Scientist: A loop tyrosine sits in this site, right against the binder's first helix. The target is a bacterial protein annotated as NADH:ubiquinone oxidoreductase (Na), possibly one domain of it.

Its sequence is: MLCASSLVLCSLGAWAFQPTQLVGDGRSQVGKTLLYDPSYTQLKYPMGDVPMVKGVCTDVVIRGLRVQGIDLQQRIHEDMKQNFSAYPKKWGLKSTDRNIDHRRVPNIMTYFTRKGYQVKDQNYLAGDIVAWDLGKGLTHIGIISNKTTLLSKTPLVIHNIGYGTQENDILHDYKIIGHYRLPNTVK

The starting 69-residue minibinder is: MLTVRQAFTMAEDLMGATEEEYAEIIVELRQLLDYLKRNGASERDKRLIRFLIMEMEEQKEIKRREAAQ

Structure prediction before any mutation:
């Protein structure tokens, strides 16, 4: 008898994850998220979001994972509550903020590292998540696409760096500071 | 001086920041916009930086009003 894997995993506090679906869920944002809007917003909790027409770079990844039931808002906020000293102190914060904890690239990077999702080789597979230093410690994040450049076969990236969500060639434009791959079962 | 791409990421880092922090980024964004105008940057980049300045000015004003209470 086959069991409904997604239903059983949710009952045990685990989620099925498919990297091909993350690519599709990221790509579905191209042409829908048109504005970069870094305004502070009170969000619903859990599964809170701002209007789809806008967002920041982290929202591409957050929205892509949310479609598969992986809610970084809740996951990062709750991990930060229990492990605040493990997370960057860059913004002078004394406590968590569930409206923004998940919307900061360094917090996503810390969370993925703490979960053991870090990839140590330079093989960028579709559905991987990569973070960059744009200079001066200013960070960016995106989803590795299943599409490539024509000549060098360099994977495209699904991301929003100010122009709305785009799928284009930026993988090697900046220093890569993080490379992550979620397992097929996320706890 | 910030690049266009850095400007957006810095503004993201400043979500929920103080009035002073918003004032500081606005200075840097205006310097960037002046540079873009002098150097023939695309109309798209200039419009996006003007939009970002407008958003940061609004956030600064919200924080100013909160502090005055």
């Amino acid at each position: 008898m086959l069991c409904a894997s997604s239903l059983v995993l949710c009952s045990l506090g685990a989620w099925a994850f498919q990297p091909t679906q993350l690519v599709g869920d990221g790509r579905s944002q191209v042409g829908k998220t048109l504005l970069y809007d870094p305004s502070y917003t009170q969000l619903k909790y859990p599964m809170g979001d701002v209007p789809m027409v806008k967002g920041v770079c982290t929202d591409v990844v957050i929205r892509g994972l949310r479609v598969q039931g992986i809610d970084l808002q809740q996951r990062i906020h709750e991990d930060m509550k229990q492990n605040f000293s493990a997370y960057p102190k860059k913004w002078g914060l004394k406590s968590t903020d569930r409206n923004i904890d998940h919307r900061r690239v360094p917090n996503i990077m810390t969370y993925f590292t703490r979960k053991g999702y870090q990839v140590k080789d330079q093989n960028y597979l579709a559905g991987d998540i990569v973070a960059w230093d744009l200079g001066k410690g200013l960070t960016h994040i995106g989803i590795i696409s299943n599409k490539t450049t024509l000549l060098s076969k360099t994977p495209l990236v699904i991301h929003n760096i100010g122009y709305g969500t785009q799928e284009n060639d930026i993988l090697h434009d900046y220093k890569i500071i993080g490379h992550y791959r979620l397992p097929n079962t996320v706890k | 001086m910030l690049t266009v791409r850095q400007a957006f990421t810095m503004a993201e880092d400043l979500m929920g920041a103080t009035e002073e922090e918003y004032a500081e980024i606005i200075v840097e964004l205006r310097q960037l916009l002046d540079y873009l105008k002098r150097n023939g940057a695309s109309e798209r980049d200039k419009r996006l930086i003007r939009f970002l300045i407008m958003e940061m000015e609004e956030q600064k004003e919200i924080k100013r009003r909160e502090a005055a209470q």

Colleague: Every structure and binding effect here is a computed estimate, and none is measured. Each variant is built on the baseline, meaning the best design so far, and compared with it.

Scientist: Take L2->F + M15->F. Binder L2 grazes target K136 and L138, while M15 nestles among target P38, V56, I100 and R103. Is it true that this variant binds more poorly?

Colleague: Yes, far more poorly by prediction. No reliable pose emerges. A rigid ring may fit badly where flexible methionine sits, but either replacement could be responsible.

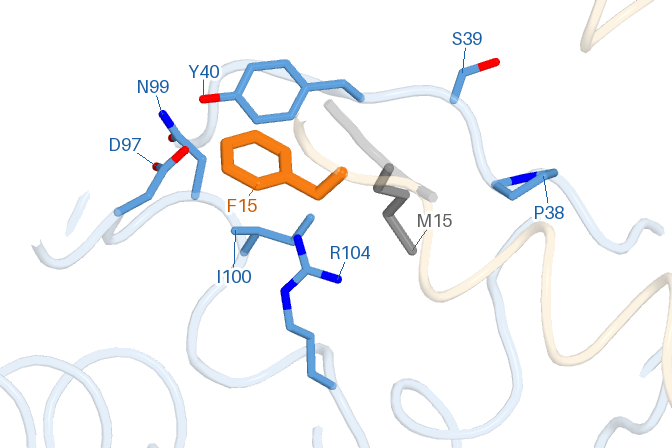
M15->F is overlaid on the earlier pose near target P38, I100 and R104, with the old side chain gray, the new one orange and target residues blue. Each close-up shows one of several predicted models, with close polar atoms joined by dashes; the text follows the consensus of the predictions, so the two can differ.

Scientist: In F8->H + E12->D, binder F8 rests on target Y36 and G162, and E12 hydrogen-bonds to target Y36, T58 and the C57 backbone. What is your best estimate?

Colleague: Binding weakens greatly, by this estimate, and the binder cannot be placed with confidence. Aspartate may be too short to reach glutamate's partners, though the histidine could also matter.

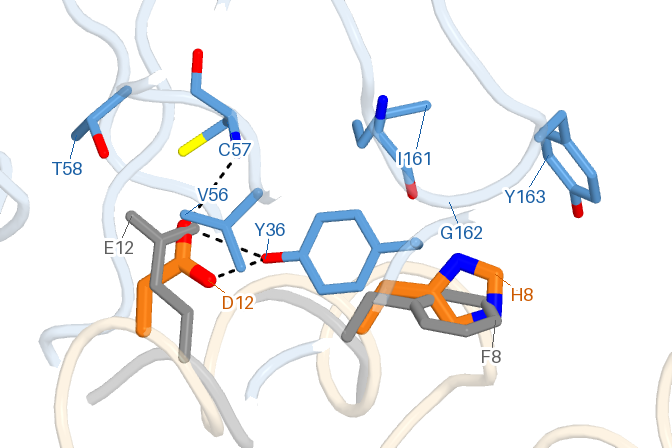
F8->H + E12->D is shown with target Y36, C57, T58 and G162.

Scientist: Suppose we introduce T9->A + M10->K. Both old residues lean on target L138, and T9 also on T139. What happens?

Colleague: Binding is predicted to improve, so this becomes the baseline. Binder A9 only brushes the target, and K10 still lies against L138. Binder D13 gains a hydrogen bond to target W91, while E12 loses one to T58. Perhaps alanine eases a tight spot while lysine's hydrocarbon stem stands in for methionine.

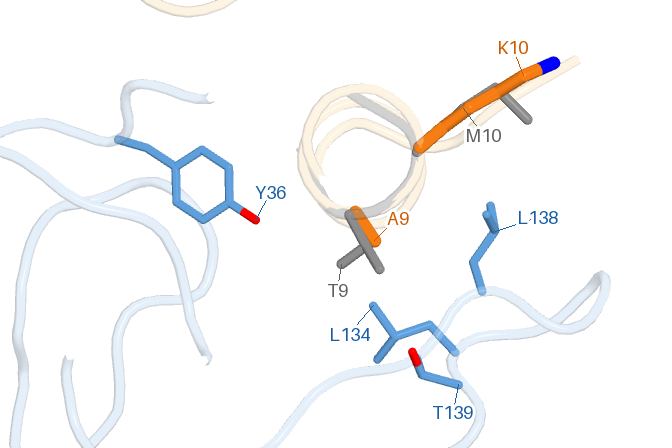
T9->A + M10->K is shown with target Y36, L134, L138 and T139.

Scientist: In Q6->S + A11->E, binder Q6 hydrogen-bonds to the target's L134 backbone, and A11 touches target P38. Would binding be poorer?

Colleague: Yes, it is predicted to be much poorer, with no dependable pose. Serine may fall short of that backbone, or glutamate may force a charge against the nonpolar proline.

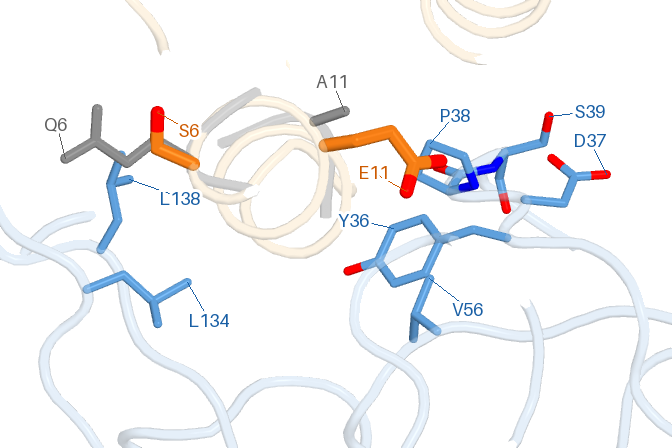
Q6->S + A11->E is overlaid on the earlier pose near target P38, L134 and L138.

Scientist: Does D13->S + Q59->T strengthen, weaken or preserve binding? Binder D13 forms a salt bridge with target K90 and backbone hydrogen bonds to W91 and R104. Binder Q59 meets target S39 and Y40.

Colleague: It weakens sharply in the prediction, and the pose changes. Binder S13 has no stable contact, and T59 now grazes target W91. Disturbing two separate polar anchors may let the binder shift.

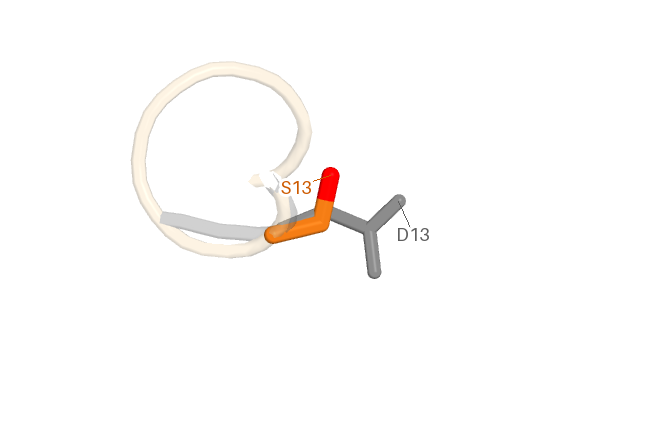
D13->S is shown with the old binder overlaid on the new pose and no target residue close enough to draw.

Scientist: What would R5->P do? Binder R5 lies against target I161 and hydrogen-bonds to Y174.

Colleague: Predicted binding improves, and the proline is carried forward. It keeps the I161 contact but loses the Y174 bond, while binder E12 regains its bond to target T58. Proline is often comfortable in a helix's first turn, so it may steady the start of this one.

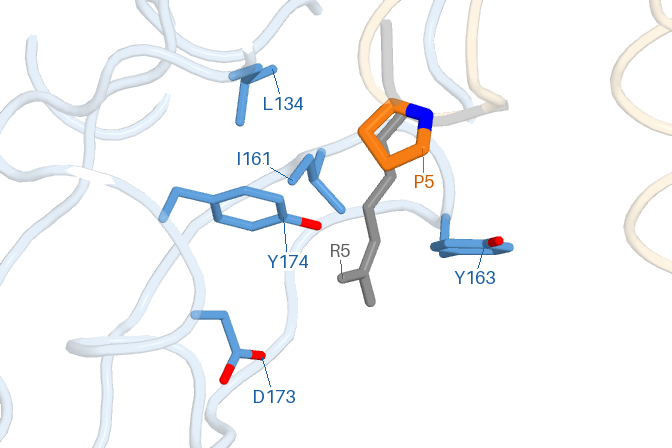
R5->P is shown with target L134, I161 and Y174.

Scientist: In M1->I + D45->L, binder M1 skims target K136, and D45 hydrogen-bonds to target Y163. Is it true that this binds more poorly?

Colleague: No, computed binding is comparable, and the baseline stays. Binder I1 makes no lasting contact, while L45 rests against Y163. That hydrogen bond therefore seems dispensable.

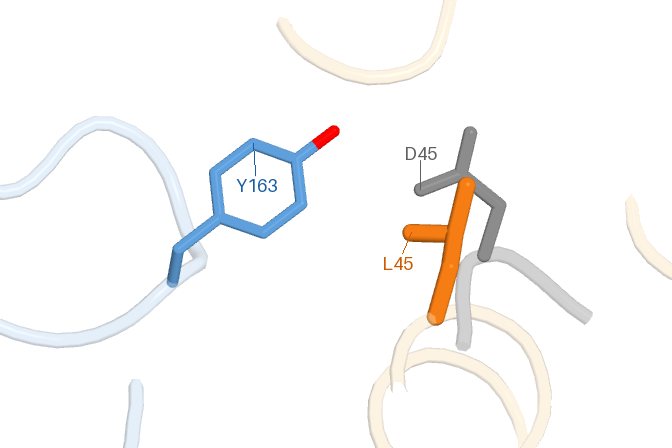
D45->L is shown with target Y163.

Scientist: What is your estimate for M1->A + M15->D? Binder M1 skims target K136, and M15 fills the pocket by target P38 and V56, its backbone bonding to R104.

Colleague: Binding is predicted to weaken greatly. A1 still skims K136, but D15 touches only target Y40 and I100, and binder F8, E12 and Q59 each lose a hydrogen bond. The likelier cause is a short, charged side chain in a largely nonpolar pocket.

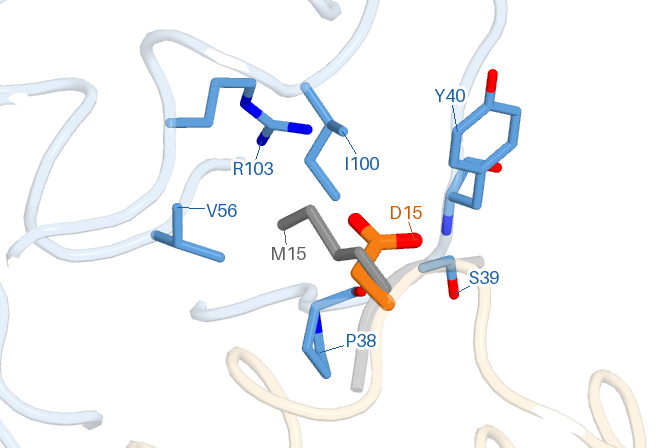
M15->D is shown with target P38, Y40, V56 and I100.

Scientist: Suppose we make Q59->N, where the binder's glutamine touches target S39 and hydrogen-bonds to the Y40 backbone.

Colleague: Little change is expected, so the baseline keeps glutamine. The shorter asparagine hydrogen-bonds to S39 instead, which looks like an even trade.

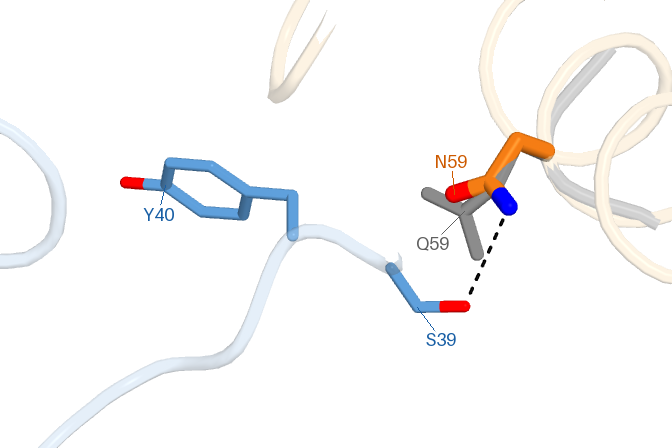
Q59->N is shown with target S39 and Y40.

Scientist: In F8->A + E55->K, binder F8 contacts target Y36 and G162, and E55 sits beside target D37, another acid. Does this variant bind more poorly?

Colleague: No, it is predicted to bind more strongly and becomes the baseline. A8 keeps its packing and backbone hydrogen bond with Y36, and binder L48 now reaches G162. K55 forms a salt bridge with D37, although target K54 is close. Relieving the repulsion between acids plausibly helps, but the alanine may contribute too.

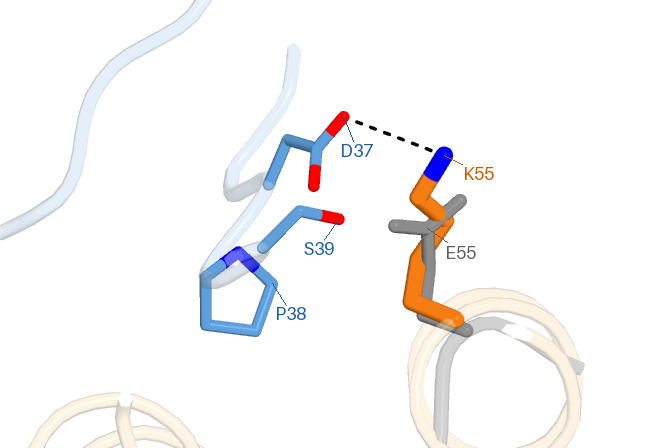
E55->K is shown with target D37, P38 and S39.

Scientist: Does A11->Y strengthen, weaken or preserve binding? The binder's alanine sits against target P38.

Colleague: It weakens it, by this prediction. The tyrosine reaches target Y36, P38 and V56 and bonds to the R103 backbone, but binder E12 loses its hold on Y36 and V56. The ring seems to gain contacts by displacing its neighbor.

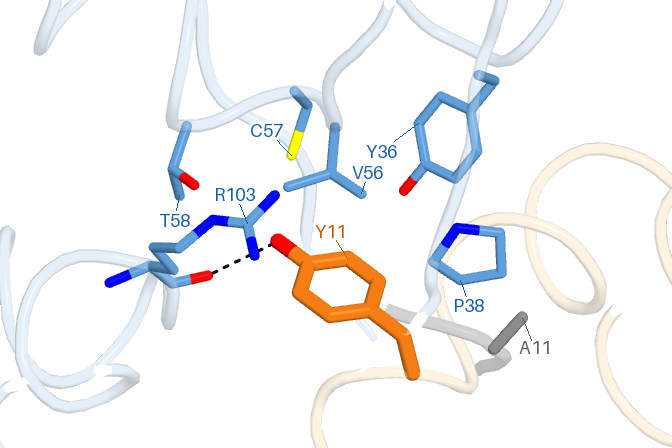
A11->Y is shown with target Y36, P38, V56 and R103.

Scientist: What would happen with K10->Y + K55->I? Binder K10 lies on target L138, and K55 pairs with target D37.

Colleague: Modelled binding hardly changes, so both lysines stay. Y10 also lies on L138, and I55 touches target P38 and S39. Packing may compensate for the lost salt bridge, or simply having no acid at binder position 55 may be enough.

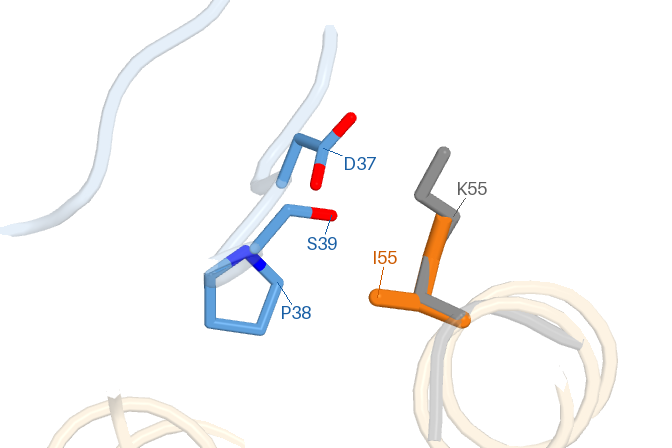
K55->I is shown with target D37, P38 and S39.

Scientist: In D13->Y + R44->I, binder D13 engages target K90, W91 and R104, and R44 rests on target Y163. Is binding poorer here?

Colleague: No, it is predicted to be comparable, leaving the baseline unchanged. Y13 lies against K90 and W91, bonds to the K90 backbone and keeps its own backbone bonds to W91 and R104. I44 still meets Y163. The ring's contacts may offset losing the salt bridge and binder E12's bonds to target T58.

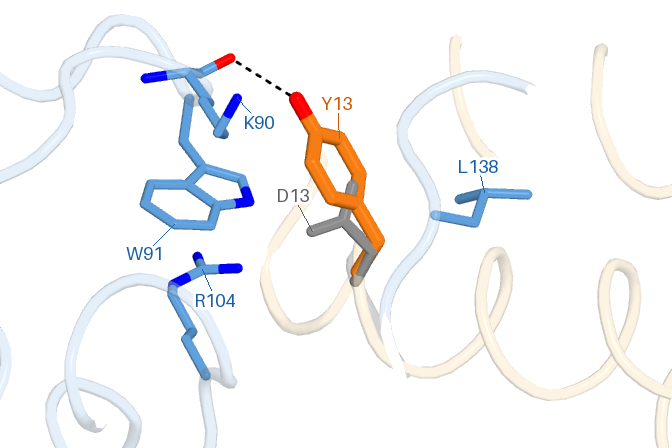
D13->Y is shown with target K90, W91 and R104.

Scientist: How do you estimate Q6->L + A9->F? Binder Q6 bonds to the target's L134 backbone, and A9 brushes target Y36, L134, L138 and T139.

Colleague: Computed binding is far weaker, without a trustworthy pose. Leucine's side chain cannot make that hydrogen bond, and phenylalanine may be too bulky for alanine's place. Their effects cannot be separated.

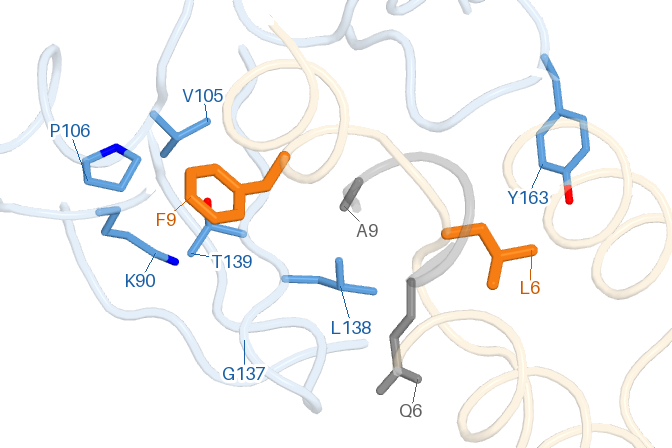
Q6->L + A9->F is shown with target K90, L138, T139 and Y163.

Scientist: Suppose we introduce D13->L + M15->Y. Binder D13 pairs with target K90, and M15 sits among target P38, V56, I100 and R103.

Colleague: Binding is expected to weaken. Y15 keeps the pocket contacts and adds a hydrogen bond to R103, but L13 loses target K90 and R104, and binder E12 loses its bonds to target C57 and T58. The added contacts apparently fail to repay the disrupted polar network.

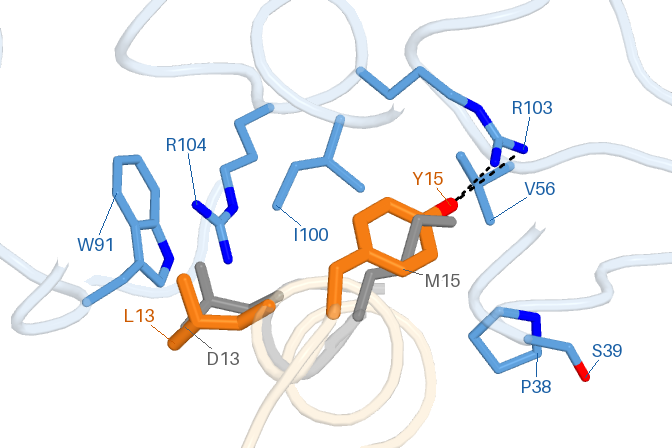
D13->L + M15->Y is shown with target P38, W91, R103 and R104.

Scientist: In D13->E + R44->A, binder D13 again starts out holding target K90, W91 and R104, with R44 on target Y163. Is it true that binding suffers?

Colleague: Yes, severely, in the prediction. E13 keeps the salt bridge but loses the backbone bond to R104, and A44 scarcely reaches Y163. Binder E12 also loses its bonds to target C57 and T58. The longer acid may nudge the helix end out of place, though the lost packing could matter too.

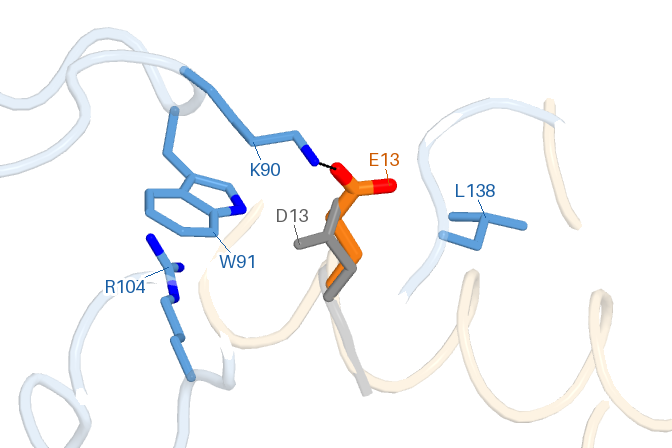
D13->E is shown with target K90, W91 and R104.

Scientist: Does Q6->F + D13->L strengthen, weaken or preserve binding? Binder Q6 bonds to target L134, and D13 to target K90, W91 and R104.

Colleague: It weakens predicted binding. F6 rests on target G135 and L138, and L13 only on W91. Both positions lose their hydrogen bonds, and the salt bridge goes, so nonpolar packing seems an inadequate substitute.

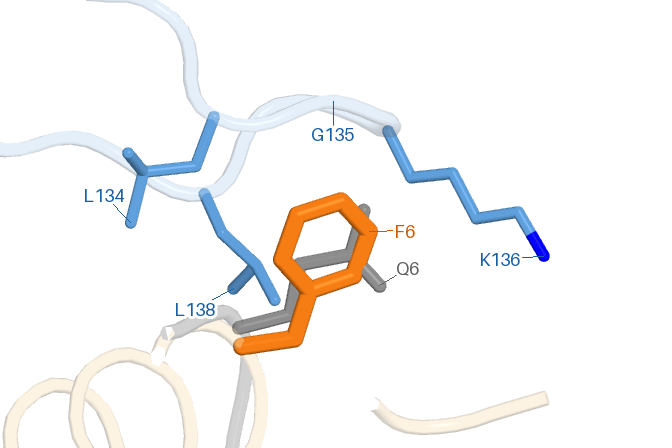
Q6->F is shown with target L134, G135, K136 and L138.

Scientist: Which design ranks best overall?

Colleague: The one carrying R5->P + F8->A + T9->A + M10->K + E55->K. It is predicted to bind far better than the start, with a confidently modelled interface.

Its sequence is: MLTVPQAAAKAEDLMGATEEEYAEIIVELRQLLDYLKRNGASERDKRLIRFLIMKMEEQKEIKRREAAQ

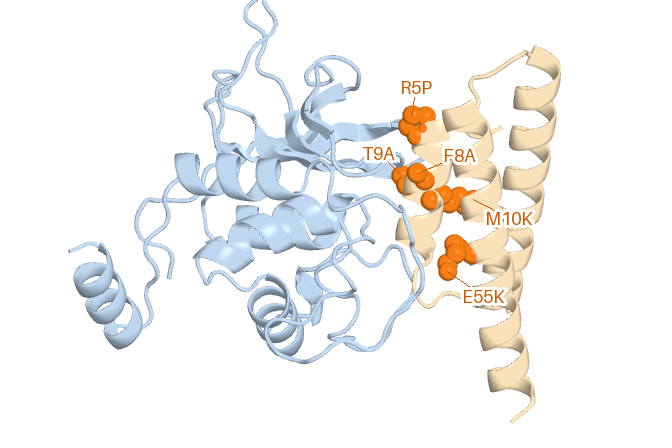
The final complex is shown with the target pale blue, the binder pale orange and side chains that differ from the start as orange spheres.

Scientist: So what does this target want from a binder?

Colleague: The predictions favor polar anchors along the binder's first helix. Q6 reaches the target's L134 backbone, E12 bonds to target Y36, C57 and T58, and D13 engages target K90, W91 and R104, where tyrosine also appears tolerated. Just beyond, flexible M15 suits the pocket by target P38 and V56. Around these anchors they favor proline at binder position 5, alanines at 8, 9 and 11, and a side chain at 10 that can lie on target L138.

On the third helix, they favor lysine at 55 beside target D37, with isoleucine apparently acceptable, an amide at 59, and packing against target Y163 from 44, 45 and 48.

They disfavor bulk at binder position 11 and probably an acid at 55. Variants that replace Q6, E12 or M15, or put serine, leucine or glutamate at 13, all rank lower, although each carries a second replacement that may share the blame.